Mutations in a nanobody designed against an ECF sigma factor

The target was an RNA polymerase sigma-70 factor of the ECF subfamily, from Sphingomonadaceae.

Target sequence: MLETCSDSAINAENRPSSCGDEAGETKRRLVRTELAYCYQRYRSMATRRLRDEIMADDAMQTFALKALEHFEQLRDAEAVQAWLRRLFEATLIDLGTRCQRDVASGRPNAAEL

Starting nanobody, numbered sequentially along the chain: QVQLQESGGGLVQAGGSLRLSCAASGSFKFMLEMDWDRQAPGKQRELVATIIGGSKINYADSVKGRFTISRDNAKNTVYLQMNSLKPEDTAVYYCNALIFTSDGTLGLYWGQGTQVTVSS

Modelled complex:
């Protein structure tokens, strides 16, 4: 019963115009829509964790851009929320690591936190 | 309120060129992702080109090598340069975008469309 792009409507007259291209664009459009829907929830989480609105906005811009640039990593539509959450968490961790590395890099002005 | 407005459509002979513009106006921070779609009479709307951020660009196979999407951040405008036009390119062209607004939201916006007619 598993359907692929070409199985149940496989003759040329019933086939979508481009199965691979349509599947990829469907994933991108799903990601853009889910981002718009869930944005405020993620922004609130980022603000609470970072305690800095400027850093939170920076993290959100990075997160949203990465999601749109890497939409092809999404395996299927049902996984979009879990995939976005993992990407969001990775984005916050990477931002925190960069900030900690800059402070701890041995620069003479490490008091600039 | 954010608004998108297309312009630059018209009638052109096959082999000719047109440049479409999509200008964003209103209170917003920046455009994150912009698409050009088109819809010919009796057909489904289809993606033509996408630009994500400043560097990731994708084209429909039917327009690769002939169309170029670009953006001008100073003018908040996205362009579609259409060269070597064919009668099959006749359609209403729509822009749409995912935009960070000034009130701290992320929203989807659509323009009203502009007609492109390519005569043979």
């Amino acid at each position: 019963m598993l359907e692929t792009c070409s199985d149940s409507a496989i003759n040329a007259e019933n086939r979508p115009s481009s199965c691979g291209d349509e599947a990829g664009e469907t994933k991108r459009r799903l990601v853009r829509t889910e981002l718009a829907y869930c944005y405020q929830r993620y922004r609130s989480m980022a603000t609470r964790r970072l305690r800095d609105e400027i850093m939170a906005d920076d993290a959100m811009q990075t997160f949203a851009l990465k999601a749109l640039e890497h939409f092809e990593q999404l395996r299927d539509a049902e996984a979009v929320q879990a995939w976005l959450r993992r990407l969001f968490e990775a984005t916050l961790i990477d931002l925190g690591t960069r900030c900690q590395r800059d402070v701890a890099s041995g620069r003479p002005n490490a008091a600039e936190l | 309120q954010v608004q998108l407005q297309e312009s630059g459509g018209g009638l052109v002979q096959a082999g000719g060129s047109l440049r479409l513009s999509c200008a964003a106006s209103g209170s917003f921070k920046f455009m994150l992702e912009m698409d050009w779609d088109r819809q010919a009479p009796g057909k489904q709307r289809e993606l033509v080109a996408t630009i994500i951020g400043g560097s990731k660009i994708n084209y429909a196979d039917s327009v690769k090598g002939r169309f170029t999407i670009s953006r001008d951040n100073a003018k908040n405008t996205v362009y579609l340069q259409m060269n070597s036009l064919k009668p099959e390119d006749t359609a209403v062209y729509y822009c749409n975008a995912l935009i960070f607004t000034s009130d701290g939201t992320l929203g989807l916006y659509w323009g009203q469309g502009t007609q492109v007619t390519v005569s043979s």

All structures and effects on binding here were computed, not measured, and reflect how a structure prediction model judged each interface.

The first mutant, A97→S in the binder's CDR3, was about as likely to bind as the starting design, by the model. Alanine only grazed target R32, and serine did the same, its hydroxyl finding no partner on the target. The starting design remained the current lead.

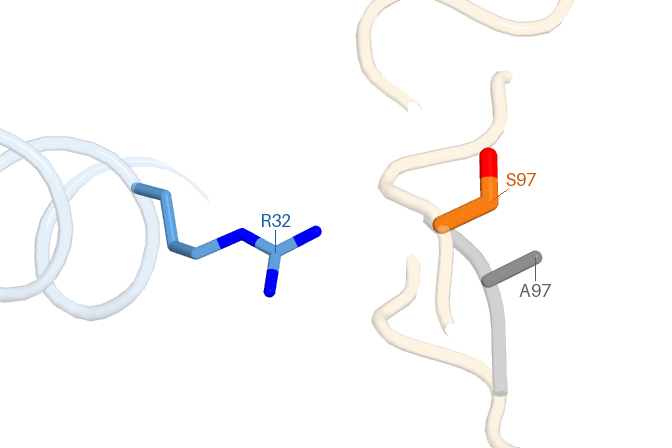
A97→S beside target R32, with the old side chain in gray, the new one in orange and the target in blue. Here and below, any dashes link polar atoms that lie close in one sampled model; the description keeps to bonds found in a majority of the models.

T50→Q + K56→V + L98→D was computed to be strongly unfavorable. In the lead's CDR2, T50 hydrogen-bonded to target R28 and K56 to the backbone of target E69, while L98 in CDR3 rested against target R32 and L68. The mutant could not be placed on the target with confidence, so its contacts were unknown. Burying a carboxylate where leucine had been was a plausible cost, but either CDR2 mutation may also have contributed.

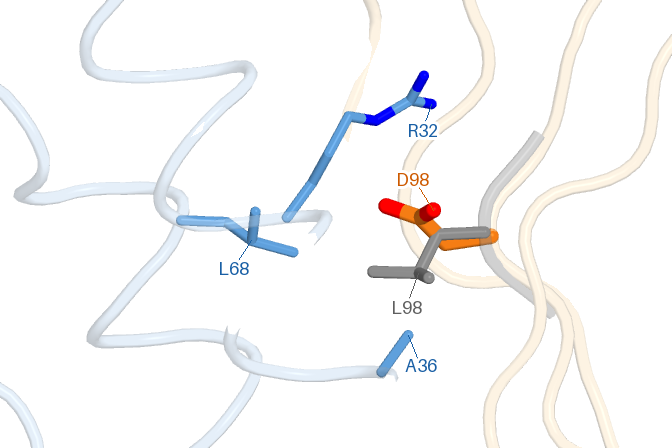
L98→D, with the mutant laid onto the lead's pose, near target R32, A36 and L68.

G53→Q in CDR2 left the modelled interface about as good as before and was not kept. Despite its much greater reach, glutamine merely brushed target L65, as glycine had.

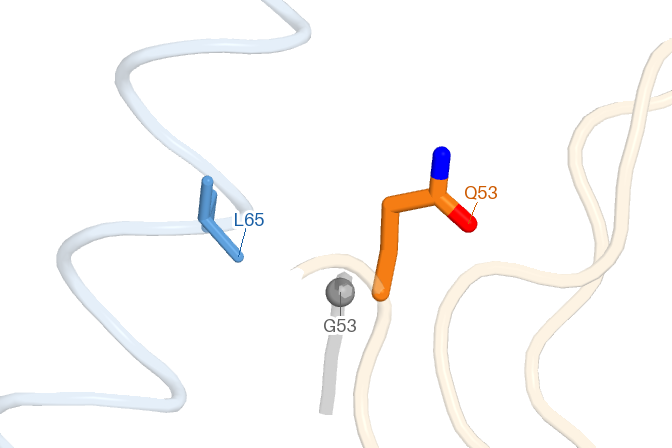
G53→Q next to target L65.

With N96→G in CDR3, the modelled interface deteriorated. The asparagine had hydrogen-bonded to target R32, and glycine made no lasting contact. The losses spread: binder D35 gave up its salt bridge to target R29, and binder T50 and K56 their hydrogen bonds to target R28 and E69. This suggested that N96 helped hold a wider polar network in register.

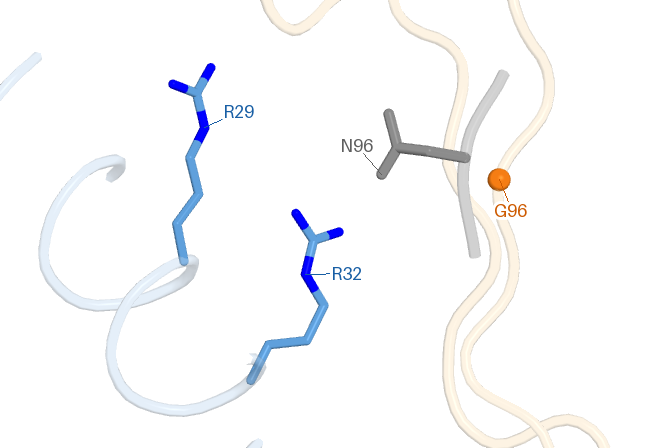
N96→G with target R29 and R32.

The mutant L32→K + D35→G + T105→H was far less likely to bind, by the model. Binder L32 in CDR1 had lain on a hydrophobic patch formed by target A64, L65 and L68, which lysine left for a hydrogen bond to target Q61. Glycine at binder position 35 erased the salt bridges to target R28, R29 and R32. H105 in CDR3 gained a hydrogen bond to target Q40, but the nanobody shifted, and its T50 and F100 lost interactions. Abandoning the patch or the arginines could each have explained the result.

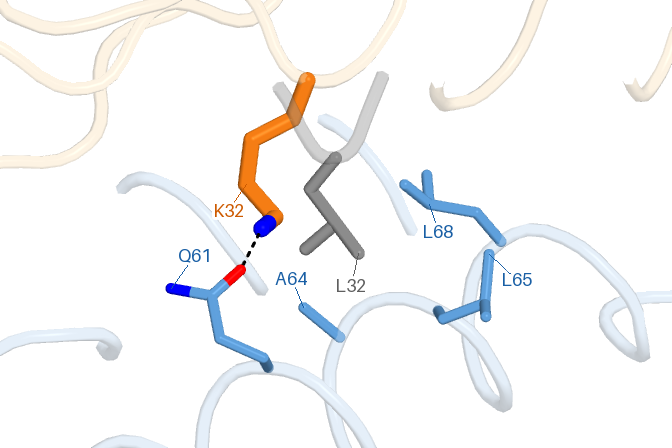
L32→K among target Q61, A64, L65 and L68.

L32→I in CDR1 was computed to be favorable, and this mutant became the current lead. Isoleucine covered target A64, L65 and L68 just as leucine had, so the contacts alone did not explain the gain. Its branch sits closer to the backbone, which may have suited the shape of this helical surface while keeping the contact nonpolar.

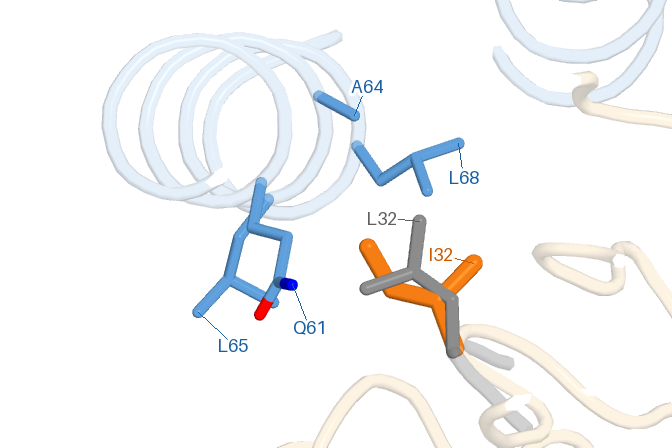
L32→I among target Q61, A64, L65 and L68.

G104→P in CDR3 improved the modelled interface and joined I32 in the lead. Proline kept the backbone hydrogen bond to target Q40 and added packing against target R43. Nearby, binder F100 now also reached target M60 and A64, although binder L98 slipped off target L68. Glycine leaves a backbone flexible and proline restrains it, so the loop may have been steadied in a shape that seated F100 better.

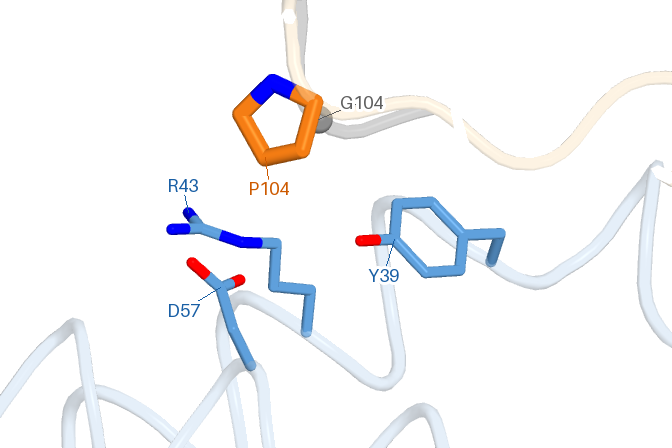
G104→P near target Y39, R43 and D57.

F100→L in CDR3 was computed to be roughly neutral, and the lead kept phenylalanine. The ring had spanned target Y39, M60, Q61 and A64, whereas leucine held only Y39, and binder I32 lost touch with target L68. The thinner packing carried no evident penalty, which hinted that a nonpolar group against Y39 supplied most of what this position needed.

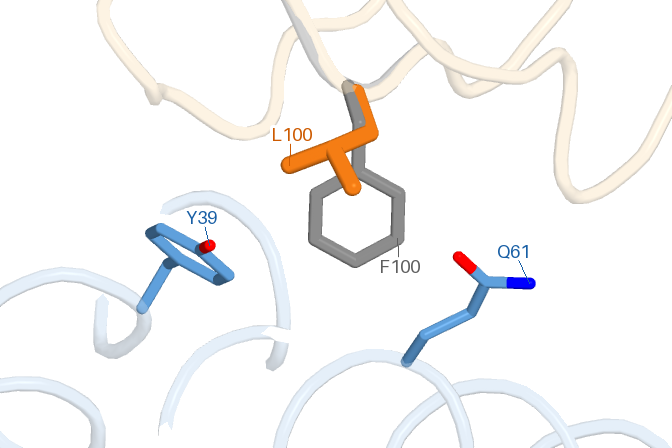
F100→L, with the old binder laid onto the new pose, beside target Y39 and Q61.

L98→Q in CDR3 made the nanobody much less likely to bind, by the model. Glutamine still lay along target R32 and even hydrogen-bonded to its backbone, while the bond between binder T50 and target R28 disappeared. The two side chains are similar in size, so polarity was the likelier problem. An amide must shed water to enter an interface, and the new hydrogen bond may not have repaid that cost.

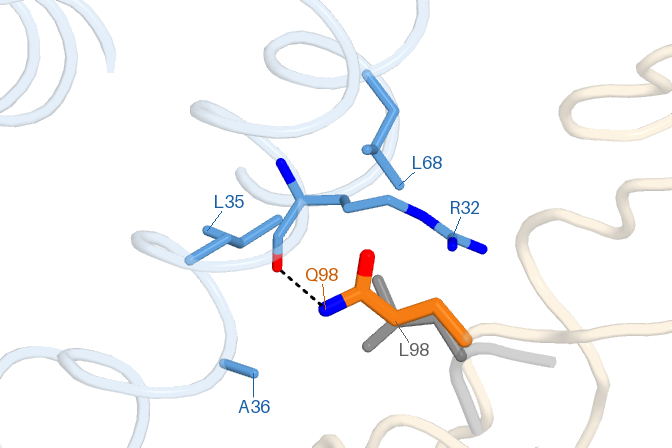
L98→Q with target R32, L35, A36 and L68.

After I52→L in CDR2, the modelled interface was essentially no better or worse, and the lead stayed as it was. Leucine extended the contact from target L68 to L65 and E69 as well. Around it, binder L108 gained packing on target T33, while binder I32 and K56 lost theirs on target L68 and E69. The gains and losses appeared to cancel.

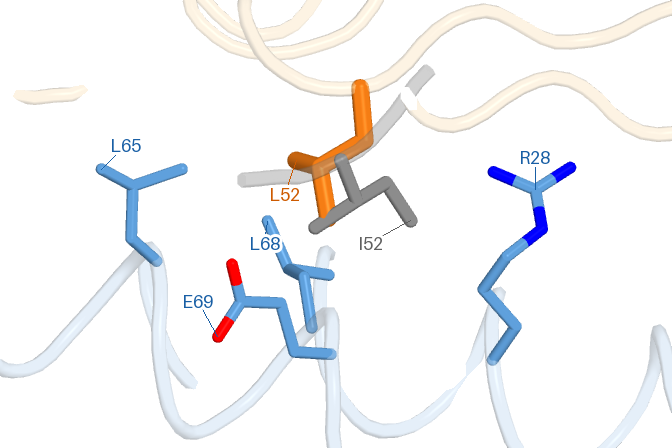
I52→L with target R28, L65, L68 and E69.

P104→W in CDR3 was computed to be unfavorable. Tryptophan preserved the backbone hydrogen bond to target Q40 and the packing on R43, and it also reached D57, while binder L98 regained target L68. These contacts did not account for the decline. The result fitted the idea that proline's value lay in shaping the loop, which a larger side chain could not replace.

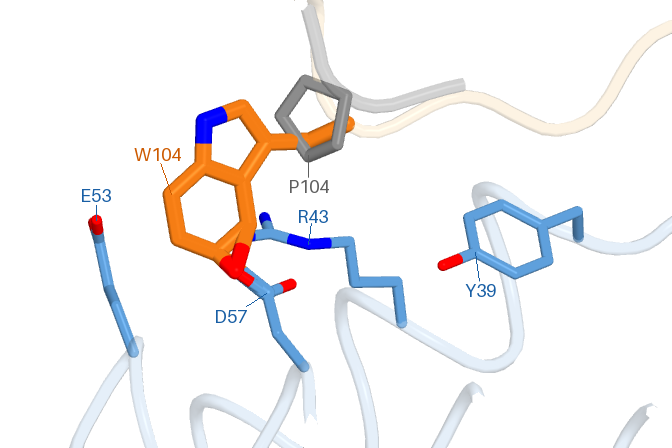
P104→W near target Y39, R43, E53 and D57.

The modelled interface deteriorated with K29→L + F100→K + T105→Q. In CDR1, leucine removed the salt bridge from binder K29 to target D57. In CDR3, lysine only skimmed target Y39, D57 and Q61 in place of the ring's broad packing, and glutamine settled against target Q40. Binder I32 also came away from target A64, L65 and L68. Loss of hydrophobic packing was a likely cause, though no single mutation could be blamed.

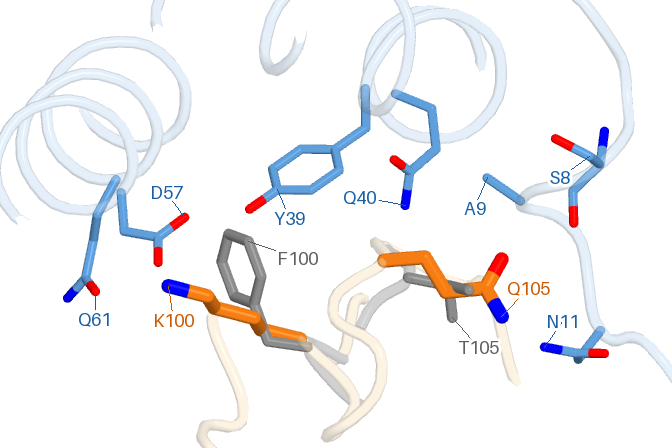
F100→K and T105→Q, with the old binder laid onto the new pose, near target Y39, Q40, D57 and Q61.

N96→I + P104→Y + L106→S, all in CDR3, gave a mutant less likely to bind, by the model. Isoleucine could not make the asparagine's hydrogen bond to target R32. Tyrosine stayed against target R43 and bonded to E53, but the backbone bond to Q40 was gone. Serine kept contact with target Y39 and exchanged packing on L35 for a hydrogen bond to the backbone of A36. Replacing binder N96 or P104 alone had already been unfavorable, so the serine's own effect remained uncertain.

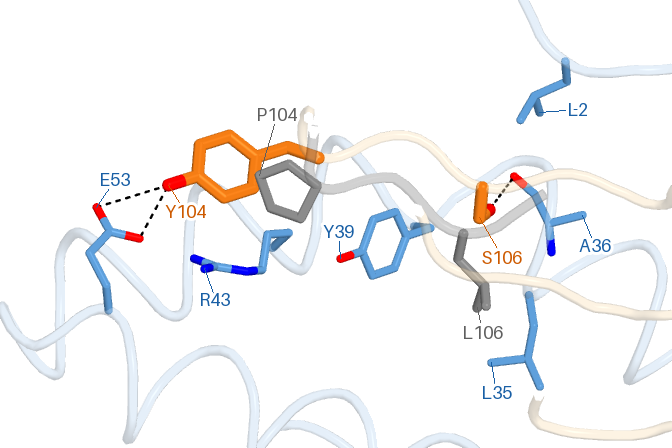
P104→Y and L106→S, with the old binder laid onto the new pose, near target L35, A36, Y39, R43 and E53.

G54→S in CDR2 made no appreciable difference to predicted binding, and the lead was unchanged. Neither glycine nor serine had a stable contact with the target.

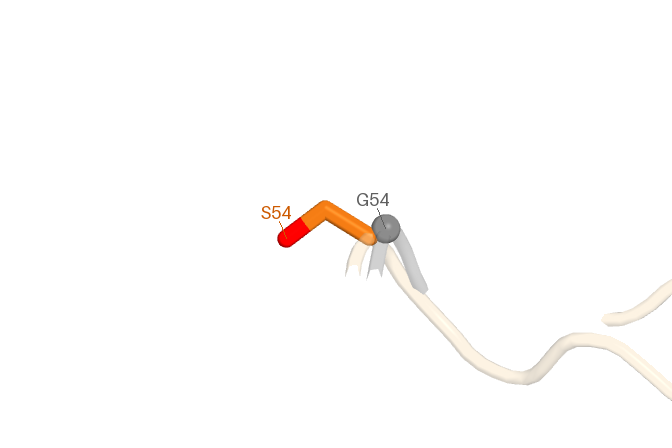
G54→S, with no target residue close enough to be drawn.

I32→F + G53→L + F100→Y was computed to be unfavorable. Binder F32 covered the hydrophobic patch plus target Q61, and binder L53 met target L65 and L113. Binder Y100 hydrogen-bonded to target Y39 and D57 but no longer packed against M60, Q61 or A64, and binder K29 lost its salt bridge to D57. The tyrosine hydroxyl may have competed with the lysine, or the added bulk may have fitted poorly; the contacts did not settle which.

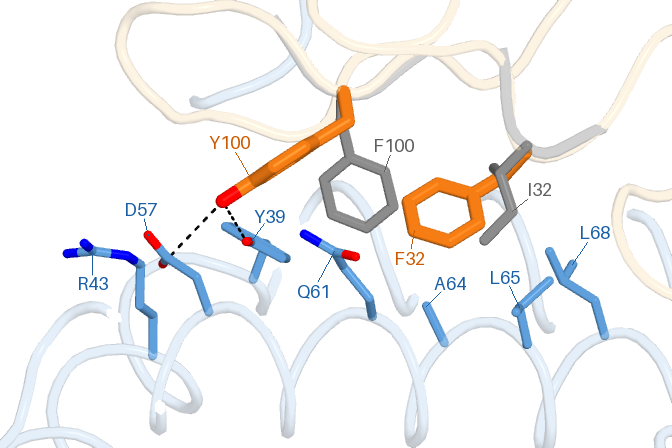
F100→Y and I32→F, with the old binder laid onto the new pose, against target Y39, D57, Q61, A64, L65 and L68.

With I32→R + I52→V + F100→L, the modelled interface deteriorated sharply. The binder's new arginine hydrogen-bonded to target Q61 and kept only L65 of the hydrophobic patch. Valine lay against target R28 instead of L68, and leucine scarcely reached target Y39 and Q61. The nanobody moved on the target, and its K29 lost the salt bridge to target D57. Since F100→L alone had been neutral, suspicion fell on the other two mutations, particularly the arginine, which echoed the earlier lysine at that position.

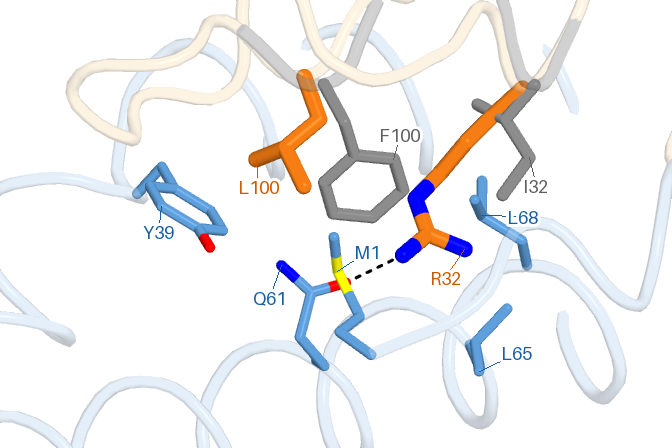
I32→R and F100→L, with the old binder laid onto the new pose, near target Y39, Q61, L65 and L68.

The mutant G54→S + N58→R + T105→G was more likely to bind, by the model, and became the current lead. Binder N58 in CDR2 had made no steady contact, whereas arginine formed salt bridges with target D21, E25 and E72 and lay against E25 and F71. Binder S54 stayed clear of the target, G105 grazed target Y39 and Q40 as threonine had, and binder L98 recovered target L68. A long, positive side chain reaching an acidic cluster was the most plausible explanation, especially as G54→S alone had been neutral, but N58→R was never separated from T105→G.

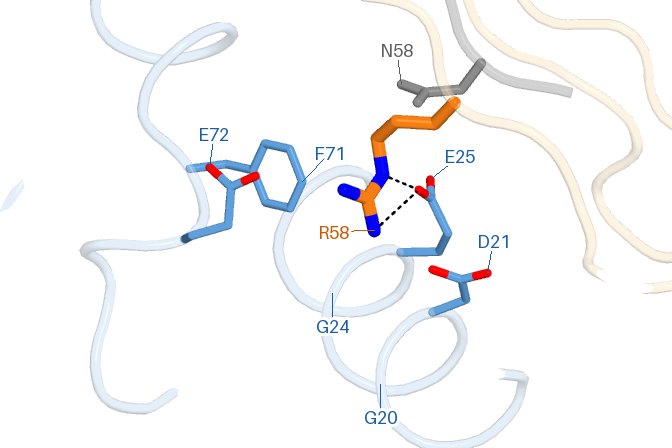
N58→R with target D21, E25, F71 and E72.

That mutant was the best design overall. It carried L32→I + G54→S + N58→R + G104→P + T105→G, had a confidently predicted interface, and was far more likely to bind than the starting nanobody, by the model.

Final sequence: QVQLQESGGGLVQAGGSLRLSCAASGSFKFMIEMDWDRQAPGKQRELVATIIGSSKIRYADSVKGRFTISRDNAKNTVYLQMNSLKPEDTAVYYCNALIFTSDPGLGLYWGQGTQVTVSS

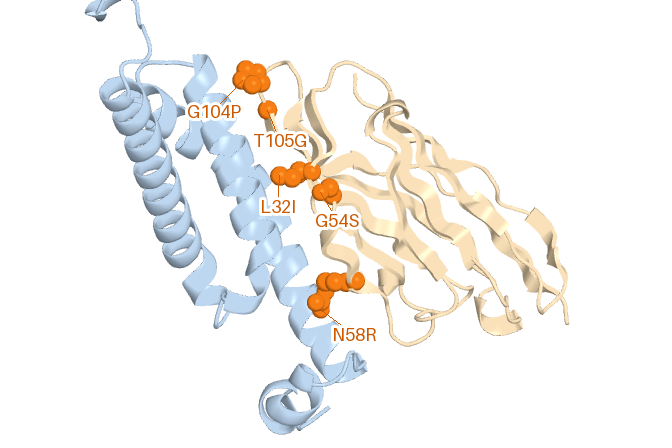
The whole final complex, with the target in pale blue, the binder in pale orange and the side chains that differ from the start as orange spheres.

Taken together, the predictions favored a binder that matched two oppositely charged regions of the target's helices. The basic cluster of target R28, R29 and R32 was met by acidic side chains at binder positions 33, 35 and 37, supported by a hydrogen bond from binder N96. The acidic cluster of target D21, E25 and E72 was met by binder R58, with binder K56 also pairing with E72, although the arginine's benefit was inferred from a combined mutant. Binder K29 added a salt bridge to target D57.

The predictions also favored medium-sized nonpolar side chains at the core: isoleucine at binder position 32 on target A64, L65 and L68, isoleucine or leucine at 52, and leucine at 98 against target R32 and L68. Around target Y39, the preferred CDR3 had phenylalanine or leucine at 100 and proline at 104, and it retained leucine at 106. Binder positions 53, 54 and 97 tolerated the single mutations tried.

The clearest changes to avoid, by the model, were a polar residue at binder position 98, glycine at 96 and tryptophan in place of proline at 104. A positive charge at 32 or 100 and the loss of binder D35 were also suspect, though seen only in combinations. Extra hydrogen bonds or bulk were no guarantee of better predicted binding, especially when they displaced existing nonpolar packing.